Side-chain changes in a minibinder against TusC

The target is TusC, a sulfurtransferase complex subunit from Halomonadaceae, and the binder is a 64-residue minibinder. Every structure and every effect on binding described here is computed, not measured.

Target sequence: MTDVPPYHGDLLVILRHGPHGSSLLREGLDAALVAAAFGRDVSLLFMGEGISALVRDQQVGPLGQKGTAATLQMLEMYDIDRLLVDGEGLAGLGLAPRDLMLPVEVLDSSAMAVQPKVHRLVLTF

Starting design: SKEERKEKILRPYLKVMLEGMKKEGPEAYAKYDNSKVMAEITIEELGVETEEELMKKIEKVLNQ

Structure prediction before any mutation:
């Protein structure tokens, strides 16, 4: 690439973990909300097990999804509307965009590779 | 309001950051990679240059 592309956003938060087994998904969503509250332009990129956080209504342990679903609904209220999903990961889980609880932009492999380069700051959870 | 919602998120965040810096020193926010990035954003928004200035600025904001 001979030129640096314009930034797509100020902060990219990459979410690789589902709502079960760790607090990393919640930590990433909270960081995104803080950055947005500061007025920063925030994108979320769901990949790997993180994509499962967007799947509607899973019957798992009584506390496993309680705060996550509410936090995801808050994203629109705090102007986080750029939700990106790894398309190969989505297909690998046997999911289509309509299976997700929020509207997303599905990225092919070339668009996935570009994301860290077109955001000024990157967080990975 | 939108401003009130932002305050509900930011005040607890700044309070936790300040408490950590008071307990472990002003560089406590840089202990982990994710904390370092979030602290960089906070420093930029508060308009300070040093960790000591960050602590003083957060205290001032929280007392408003």
């Amino acid at each position: 690439m001979t030129d640096v592309p314009p930034y797509h956003g100020d902060l990219l938060v990459i979410l690789r973990h589902g709502p079960h087994g760790s607090s990393l998904l919640r930590e990433g969503l909270d960081a995104a909300l803080v950055a947005a509250a500061f007025g920063r332009d925030v994108s979320l990129l769901f990949m790997g097990e993180g994509i499962s956080a967007l799947v509607r209504d899973q019957q798992v342990g009584p506390l496993g999804q309680k705060g996550t679903a509410a936090t995801l609904q808050m994203l629109e209220m705090y102007d986080i509307d750029r939700l990106l999903v790894d398309g190969e990961g989505l297909a690998g889980l046997g999911l289509a965009p309509r299976d997700l609880m929020l509207p997303v932009e599905v990225l092919d492999s070339s668009a996935m590779a570009v994301q860290p380069k077109v955001h000024r700051l990157v967080l990975t959870f | 309001s939108k401003e009130e919602r932002k305050e509900k998120i930011l005040r607890p965040y700044l309070k936790v950051m300040l408490e950590g810096m008071k307990k472990e020193g002003p560089e406590a926010y840089a202990k982990y990679d994710n904390s370092k990035v979030m602290a960089e954003i906070t420093i930029e928004e508060l308009g300070v240059e040093t960790e000591e200035e960050l602590m003083k600025k957060i205290e001032k904001v929280l007392n408003q």

The starting design lays two helices against TusC. On helix 1, binder residues K6, I9, L10 and Y13 cover a hydrophobic stretch of target helix made up of L33, V34, A37 and F38. Nearby, binder R5 rests on target M77 and Y78, and binder K2 forms a salt bridge with target D79.

On helix 2, binder N34, V37, M38 and I41 follow the target strand that carries L121, L123 and F125, while binder T42 meets target F38. Binder E40, E44 and E45 pair with a positively charged patch formed by target R40 and R120.

Each step makes a mutation in the binder and compares the result with the reference, meaning the best design so far. The starting design is the first reference.

Step 1. Here's my read on N34L: probably a large loss in predicted affinity. In the reference, N34 on helix 2 lies against target L123 and F125, whereas the leucine variant cannot be placed on TusC with confidence. Leucine might seem a natural partner for such greasy neighbours, so the result suggests that the polar amide of asparagine, or its flat shape, matters here. N34 stays.

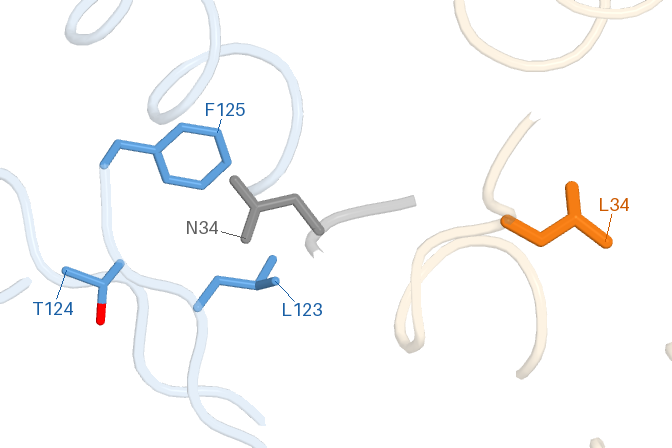
N34L is overlaid on the reference pose near target L123, T124 and F125, with the old side chain gray, the new one orange and the target residues blue. These views use one predicted model apiece and draw its polar contacts as dashes; the discussion ignores those that don't recur across predictions.

Step 2. Consider L14V, which is predicted to worsen binding sharply. L14 on helix 1 only grazes target F38, yet with valine there the binder has no reliable position on the target. So light a contact does not explain the loss. The leucine may support the binder's own fold, a job that the shorter, less helix-friendly valine could do poorly. The reference is unchanged.

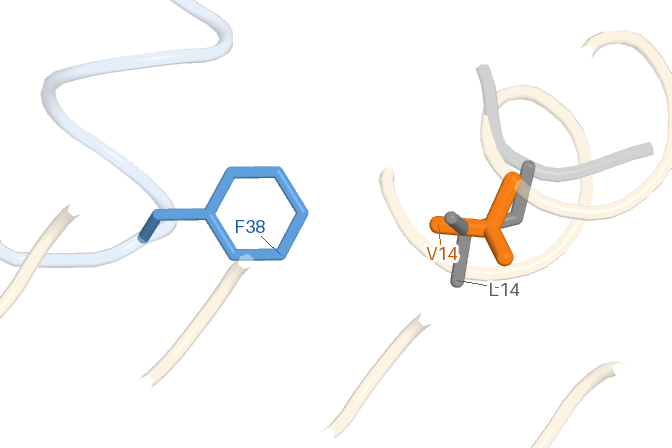
L14V is overlaid on the reference pose beside target F38.

Step 3. L46Y is evaluated for its effect on binding, and the computed call is favorable. L46 on helix 2 makes no lasting contact with TusC, but the tyrosine reaches target F38. Next door, binder E45 stops packing against target R40, though their salt bridge remains. The likely source of the gain is that the larger aromatic ring covers part of the phenylalanine that leucine left open. Y46 is carried forward in the new reference.

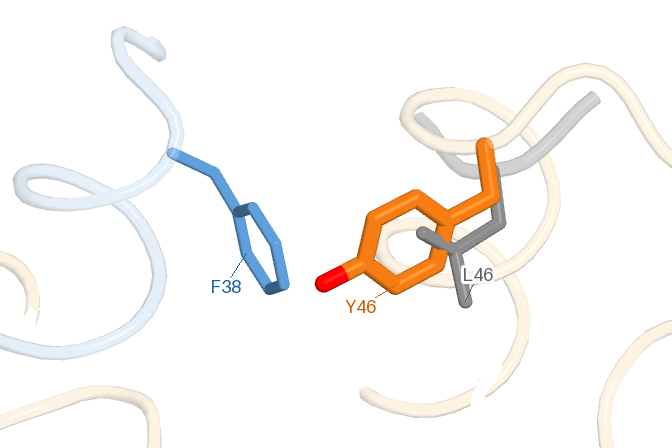
L46Y is shown with target F38.

Step 4. My read on E44H is a probable steep drop in modelled affinity. E44 on helix 2 forms salt bridges with target R40 and R120, and the histidine variant finds no dependable way to dock. Histidine is mostly uncharged at neutral pH, so it presumably cannot stand in for a carboxylate between these arginines. The reference keeps E44.

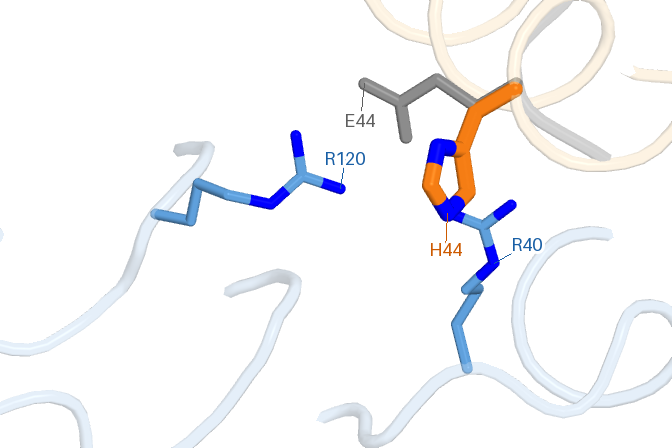
E44H is overlaid on the reference pose with target R40 and R120.

Step 5. Consider E45F, which is expected to weaken binding greatly. E45 on helix 2 leans on target F38 while its charged tip pairs with target R40. With phenylalanine, the arrangement of the complex becomes uncertain. A ring could in principle suit target F38, but it apparently cannot make up for the lost charge, or is too bulky for the space. The mutation is dropped.

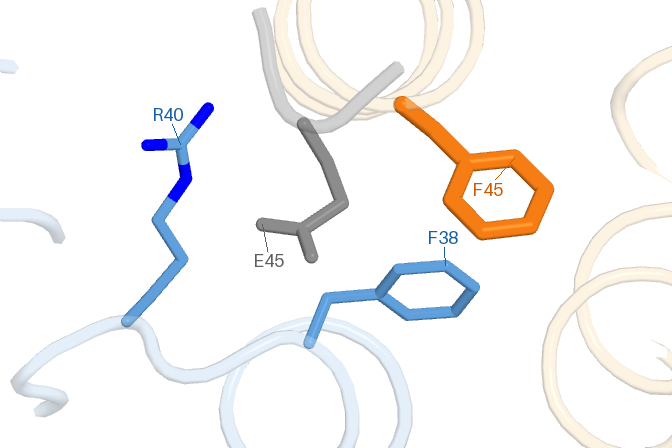
E45F is shown with target F38 and R40.

Step 6. For M38V, the predicted effect on binding is strongly unfavorable. M38 on helix 2 spans from target A31 and V34 on the helix to L123 on the strand. Valine touches target D30, A31 and V34 but no longer reaches the strand, and the binder shifts.

In the new position, binder R5 pairs with target D79, binder K6 meets target F38, and binder Y13 hydrogen-bonds to target D30. Meanwhile, binder R5, I9 and N34 lose their contacts with target M77, V34 and L123, respectively. Methionine's length probably helps seat the whole binder, and the new contacts evidently do not compensate. M38 stays.

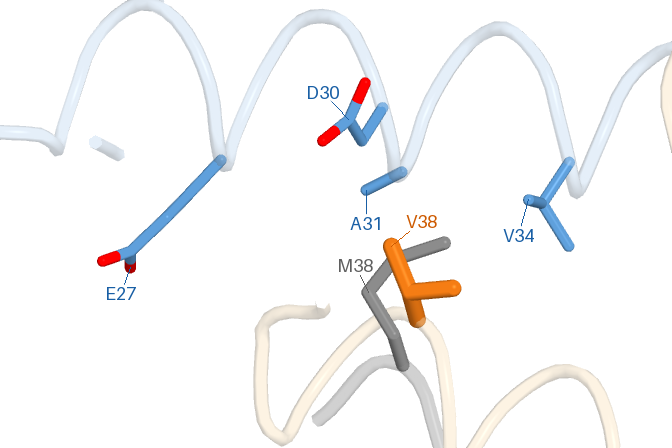
M38V is shown near target E27, D30, A31 and V34, with the old binder overlaid on the new pose.

Step 7. Here's my read on L10I: probably a gain in predicted affinity. In the current reference, L10 on helix 1 sits against target A37 and F38, and isoleucine keeps the same partners. The visible difference is on helix 2, where binder N34 gains a hydrogen bond to the backbone of target T124. The altered branching may let the binder settle a little differently, although the local contacts do not show how. I10 joins Y46 in the reference.

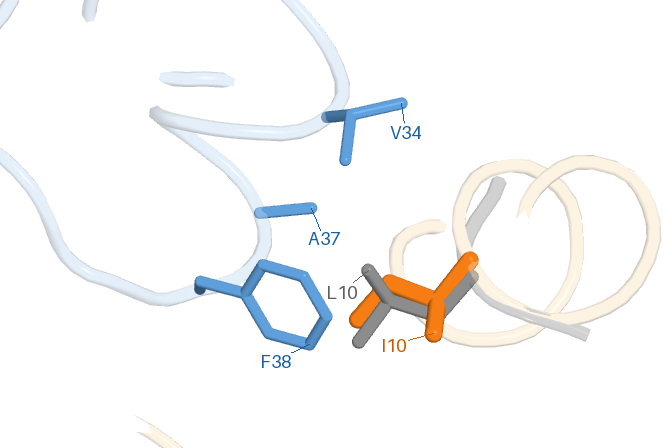
L10I is shown with target V34, A37 and F38.

Step 8. Consider I41H, which makes computed binding far worse. I41 on helix 2 now nestles among target L11, R40 and L121, with a backbone hydrogen bond to R40 as well. The histidine variant yields no trustworthy bound structure. The leucines and the arginine's hydrocarbon stem make a largely nonpolar niche, which probably suits a branched aliphatic group better than a flat, polar ring. I41 is retained.

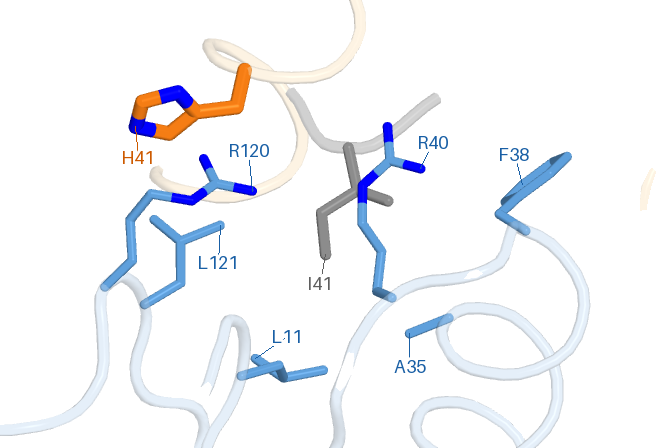
I41H is overlaid on the reference pose among target L11, A35, F38, R40, R120 and L121.

Step 9. V16R is evaluated for its effect on binding, and the computed call is neutral. Neither valine nor arginine at this helix 1 position stays in contact with TusC. A big change in size and charge seems to be tolerated because it falls outside the interface. With no clear advantage to the mutation, the reference keeps V16.

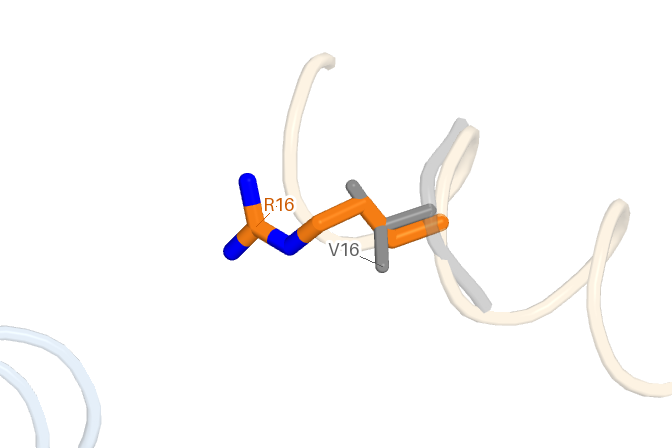
V16R is shown with no target residue close enough to draw.

Step 10. My read on N34L, now made alongside I10 and Y46, is a probable large loss in predicted affinity. Here binder N34 both contacts target L123 and F125 and hydrogen-bonds to the backbone of target T124. Leucine's side chain cannot form that bond, and the binder's placement again becomes unreliable. Step 1 fares as badly without this bond in its reference, so the bond is unlikely to be the whole explanation. N34 stays.

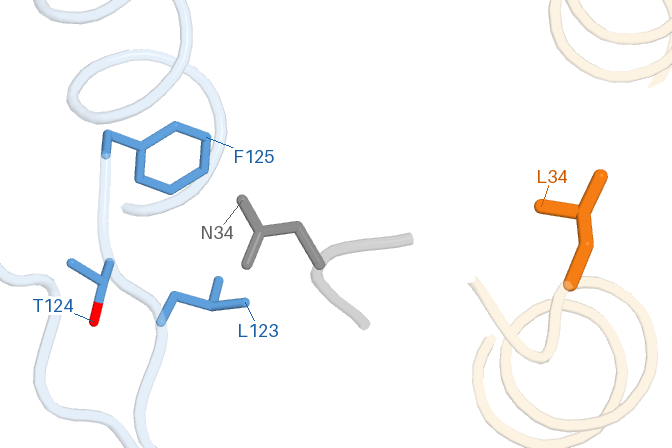
N34L is overlaid on the reference pose beside target L123, T124 and F125.

Step 11. Consider E45Y, which is predicted to worsen binding by a wide margin. Where the helix 2 glutamate touches target F38 and pairs with target R40, tyrosine holds on to nothing consistently. The binder shifts, and its N34 loses contact with target F125. Taken with step 5, this suggests that an aromatic ring, with or without a hydroxyl, is a poor substitute for the negative charge. The reference keeps E45.

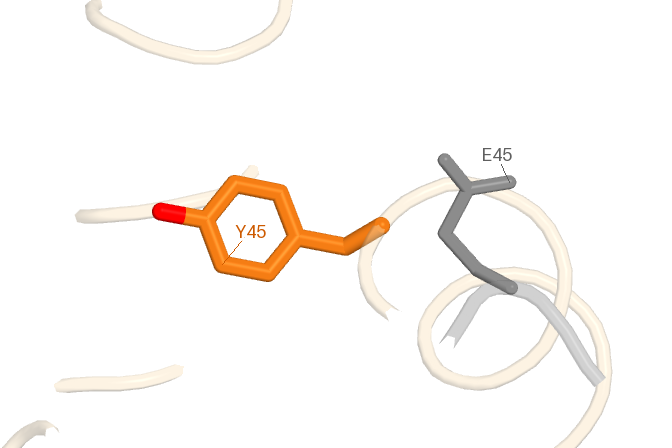
E45Y is shown with the old binder overlaid on the new pose and no target residue near enough to draw.

Step 12. For I41D, the call on modelled binding is strongly unfavorable. Isoleucine fits against target L11, R40 and L121, while the aspartate variant has no well-defined place on TusC. An acid beside target R40 may look attractive, but it would also lie against the leucines, where shielding a charge from water is costly. As with histidine, the loss of aliphatic packing is a likely cause. I41 stays.

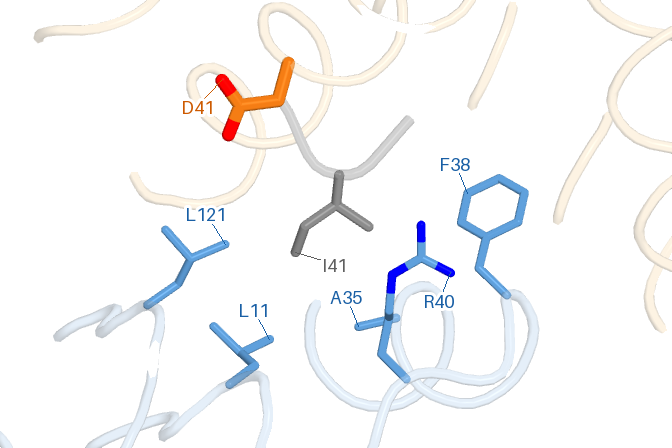
I41D is overlaid on the reference pose among target L11, A35, F38, R40 and L121.

Step 13. Here's my read on I9V: probably no real difference in predicted affinity. I9 on helix 1 contacts target L33, V34, A37 and Y78, and valine keeps all of them. It is one carbon smaller but similarly branched and hydrophobic, which appears to be enough for this patch. The reference keeps I9.

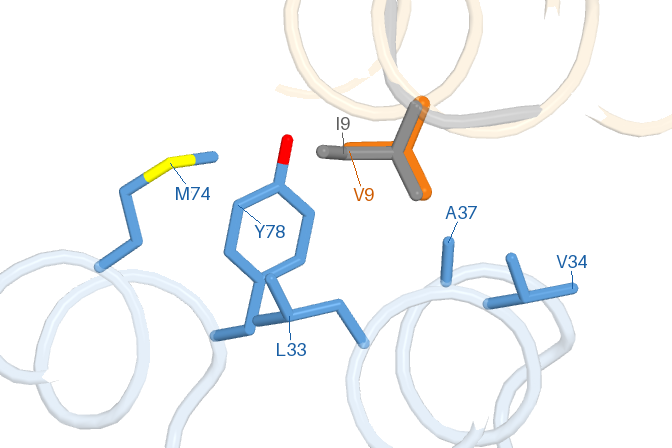
I9V is shown with target L33, V34, A37, M74 and Y78.

Step 14. Consider K6Y, which is expected to make binding much weaker. K6 on helix 1 lies along target A37 and Y78, and with tyrosine in its place no convincing complex emerges. This lysine forms no salt bridge with the target, so its value may lie in a slim, flexible chain that fits where a rigid ring cannot. K6 is retained.

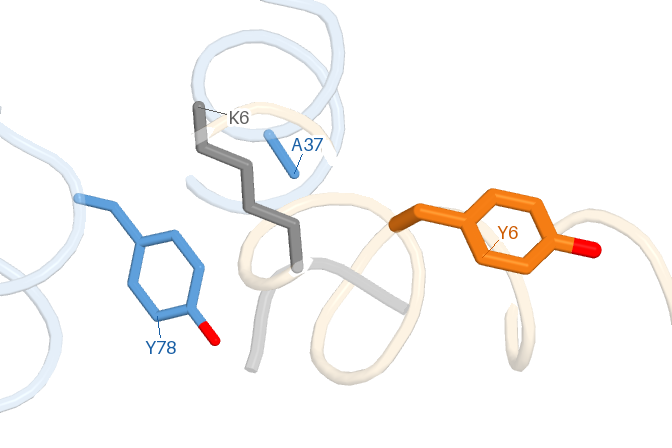
K6Y is overlaid on the reference pose with target A37 and Y78.

Step 15. I43K is evaluated for its effect on binding, and the predicted call is favorable. Neither side chain at this helix 2 position makes sustained contact with TusC, so the contacts do not explain the gain. One possibility is that lysine, which favors helices and is comfortable in water, suits the binder's own surface better. K43 enters the reference with I10 and Y46.

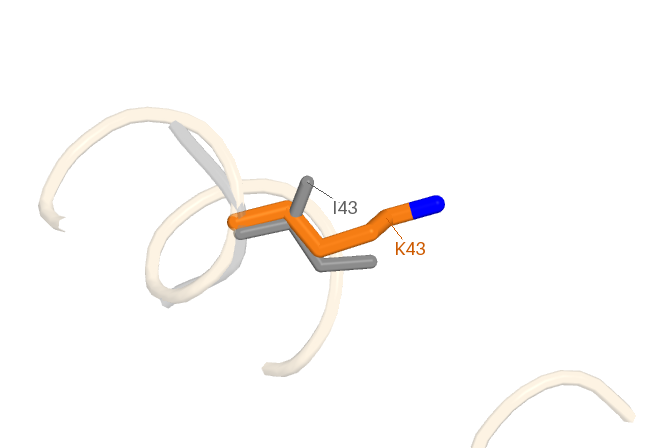
I43K is shown with no target residue within drawing range.

Step 16. My read on I41Y is a probable heavy loss in computed affinity. I41 still sits among target L11, R40 and L121, and the tyrosine variant cannot be docked with any certainty. Histidine, aspartate and tyrosine differ widely in size and charge, yet all fare badly here. The simplest inference is that this niche needs both the nonpolar character and the compact shape of isoleucine. The reference is unchanged.

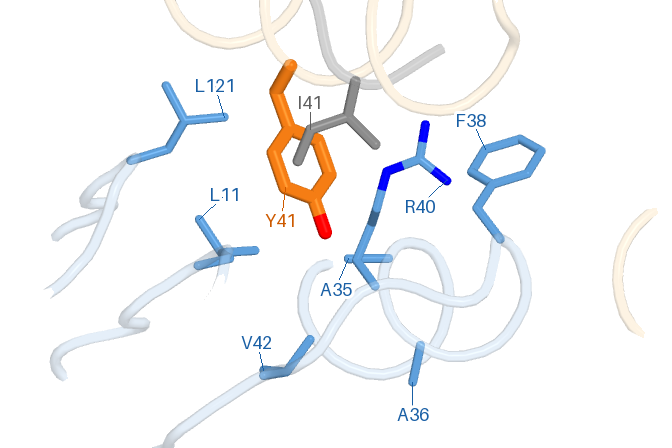
I41Y is overlaid on the reference pose among target residues including L11, F38, R40 and L121.

The best design overall carries L10I, I43K and L46Y. It is predicted to bind far better than the starting design, and its interface is modelled with confidence.

Final design: SKEERKEKIIRPYLKVMLEGMKKEGPEAYAKYDNSKVMAEITKEEYGVETEEELMKKIEKVLNQ

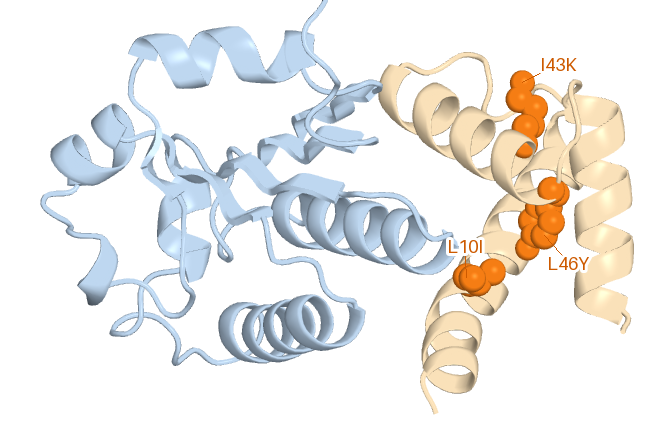
The final complex is shown with TusC in pale blue, the binder in pale orange and the side chains changed by L10I, I43K and L46Y as orange spheres.

Against this target, the predictions favor a closely fitted hydrophobic centre with specific polar partners at its edges. On binder helix 2, that means a compact aliphatic side chain at 41, against target L11 and L121, and a long, flexible one at 38, linking the target's helix and strand. Asparagine is favored at binder position 34, by the backbone of target T124. Glutamates at binder positions 44 and 45 match the patch formed by target R40 and R120, and an aromatic ring at binder position 46 adds cover over target F38.

On binder helix 1, the predictions favor isoleucine or valine at 9, isoleucine at 10, leucine at 14 and the slender lysine at 6. Away from the interface, lysine is preferred to isoleucine at 43, and position 16 accepts valine or arginine. The changes to avoid in the binder are polar or aromatic residues at 41, rings in place of the acids at 44 and 45, shortening to valine at 14 or 38, leucine at 34 and tyrosine at 6.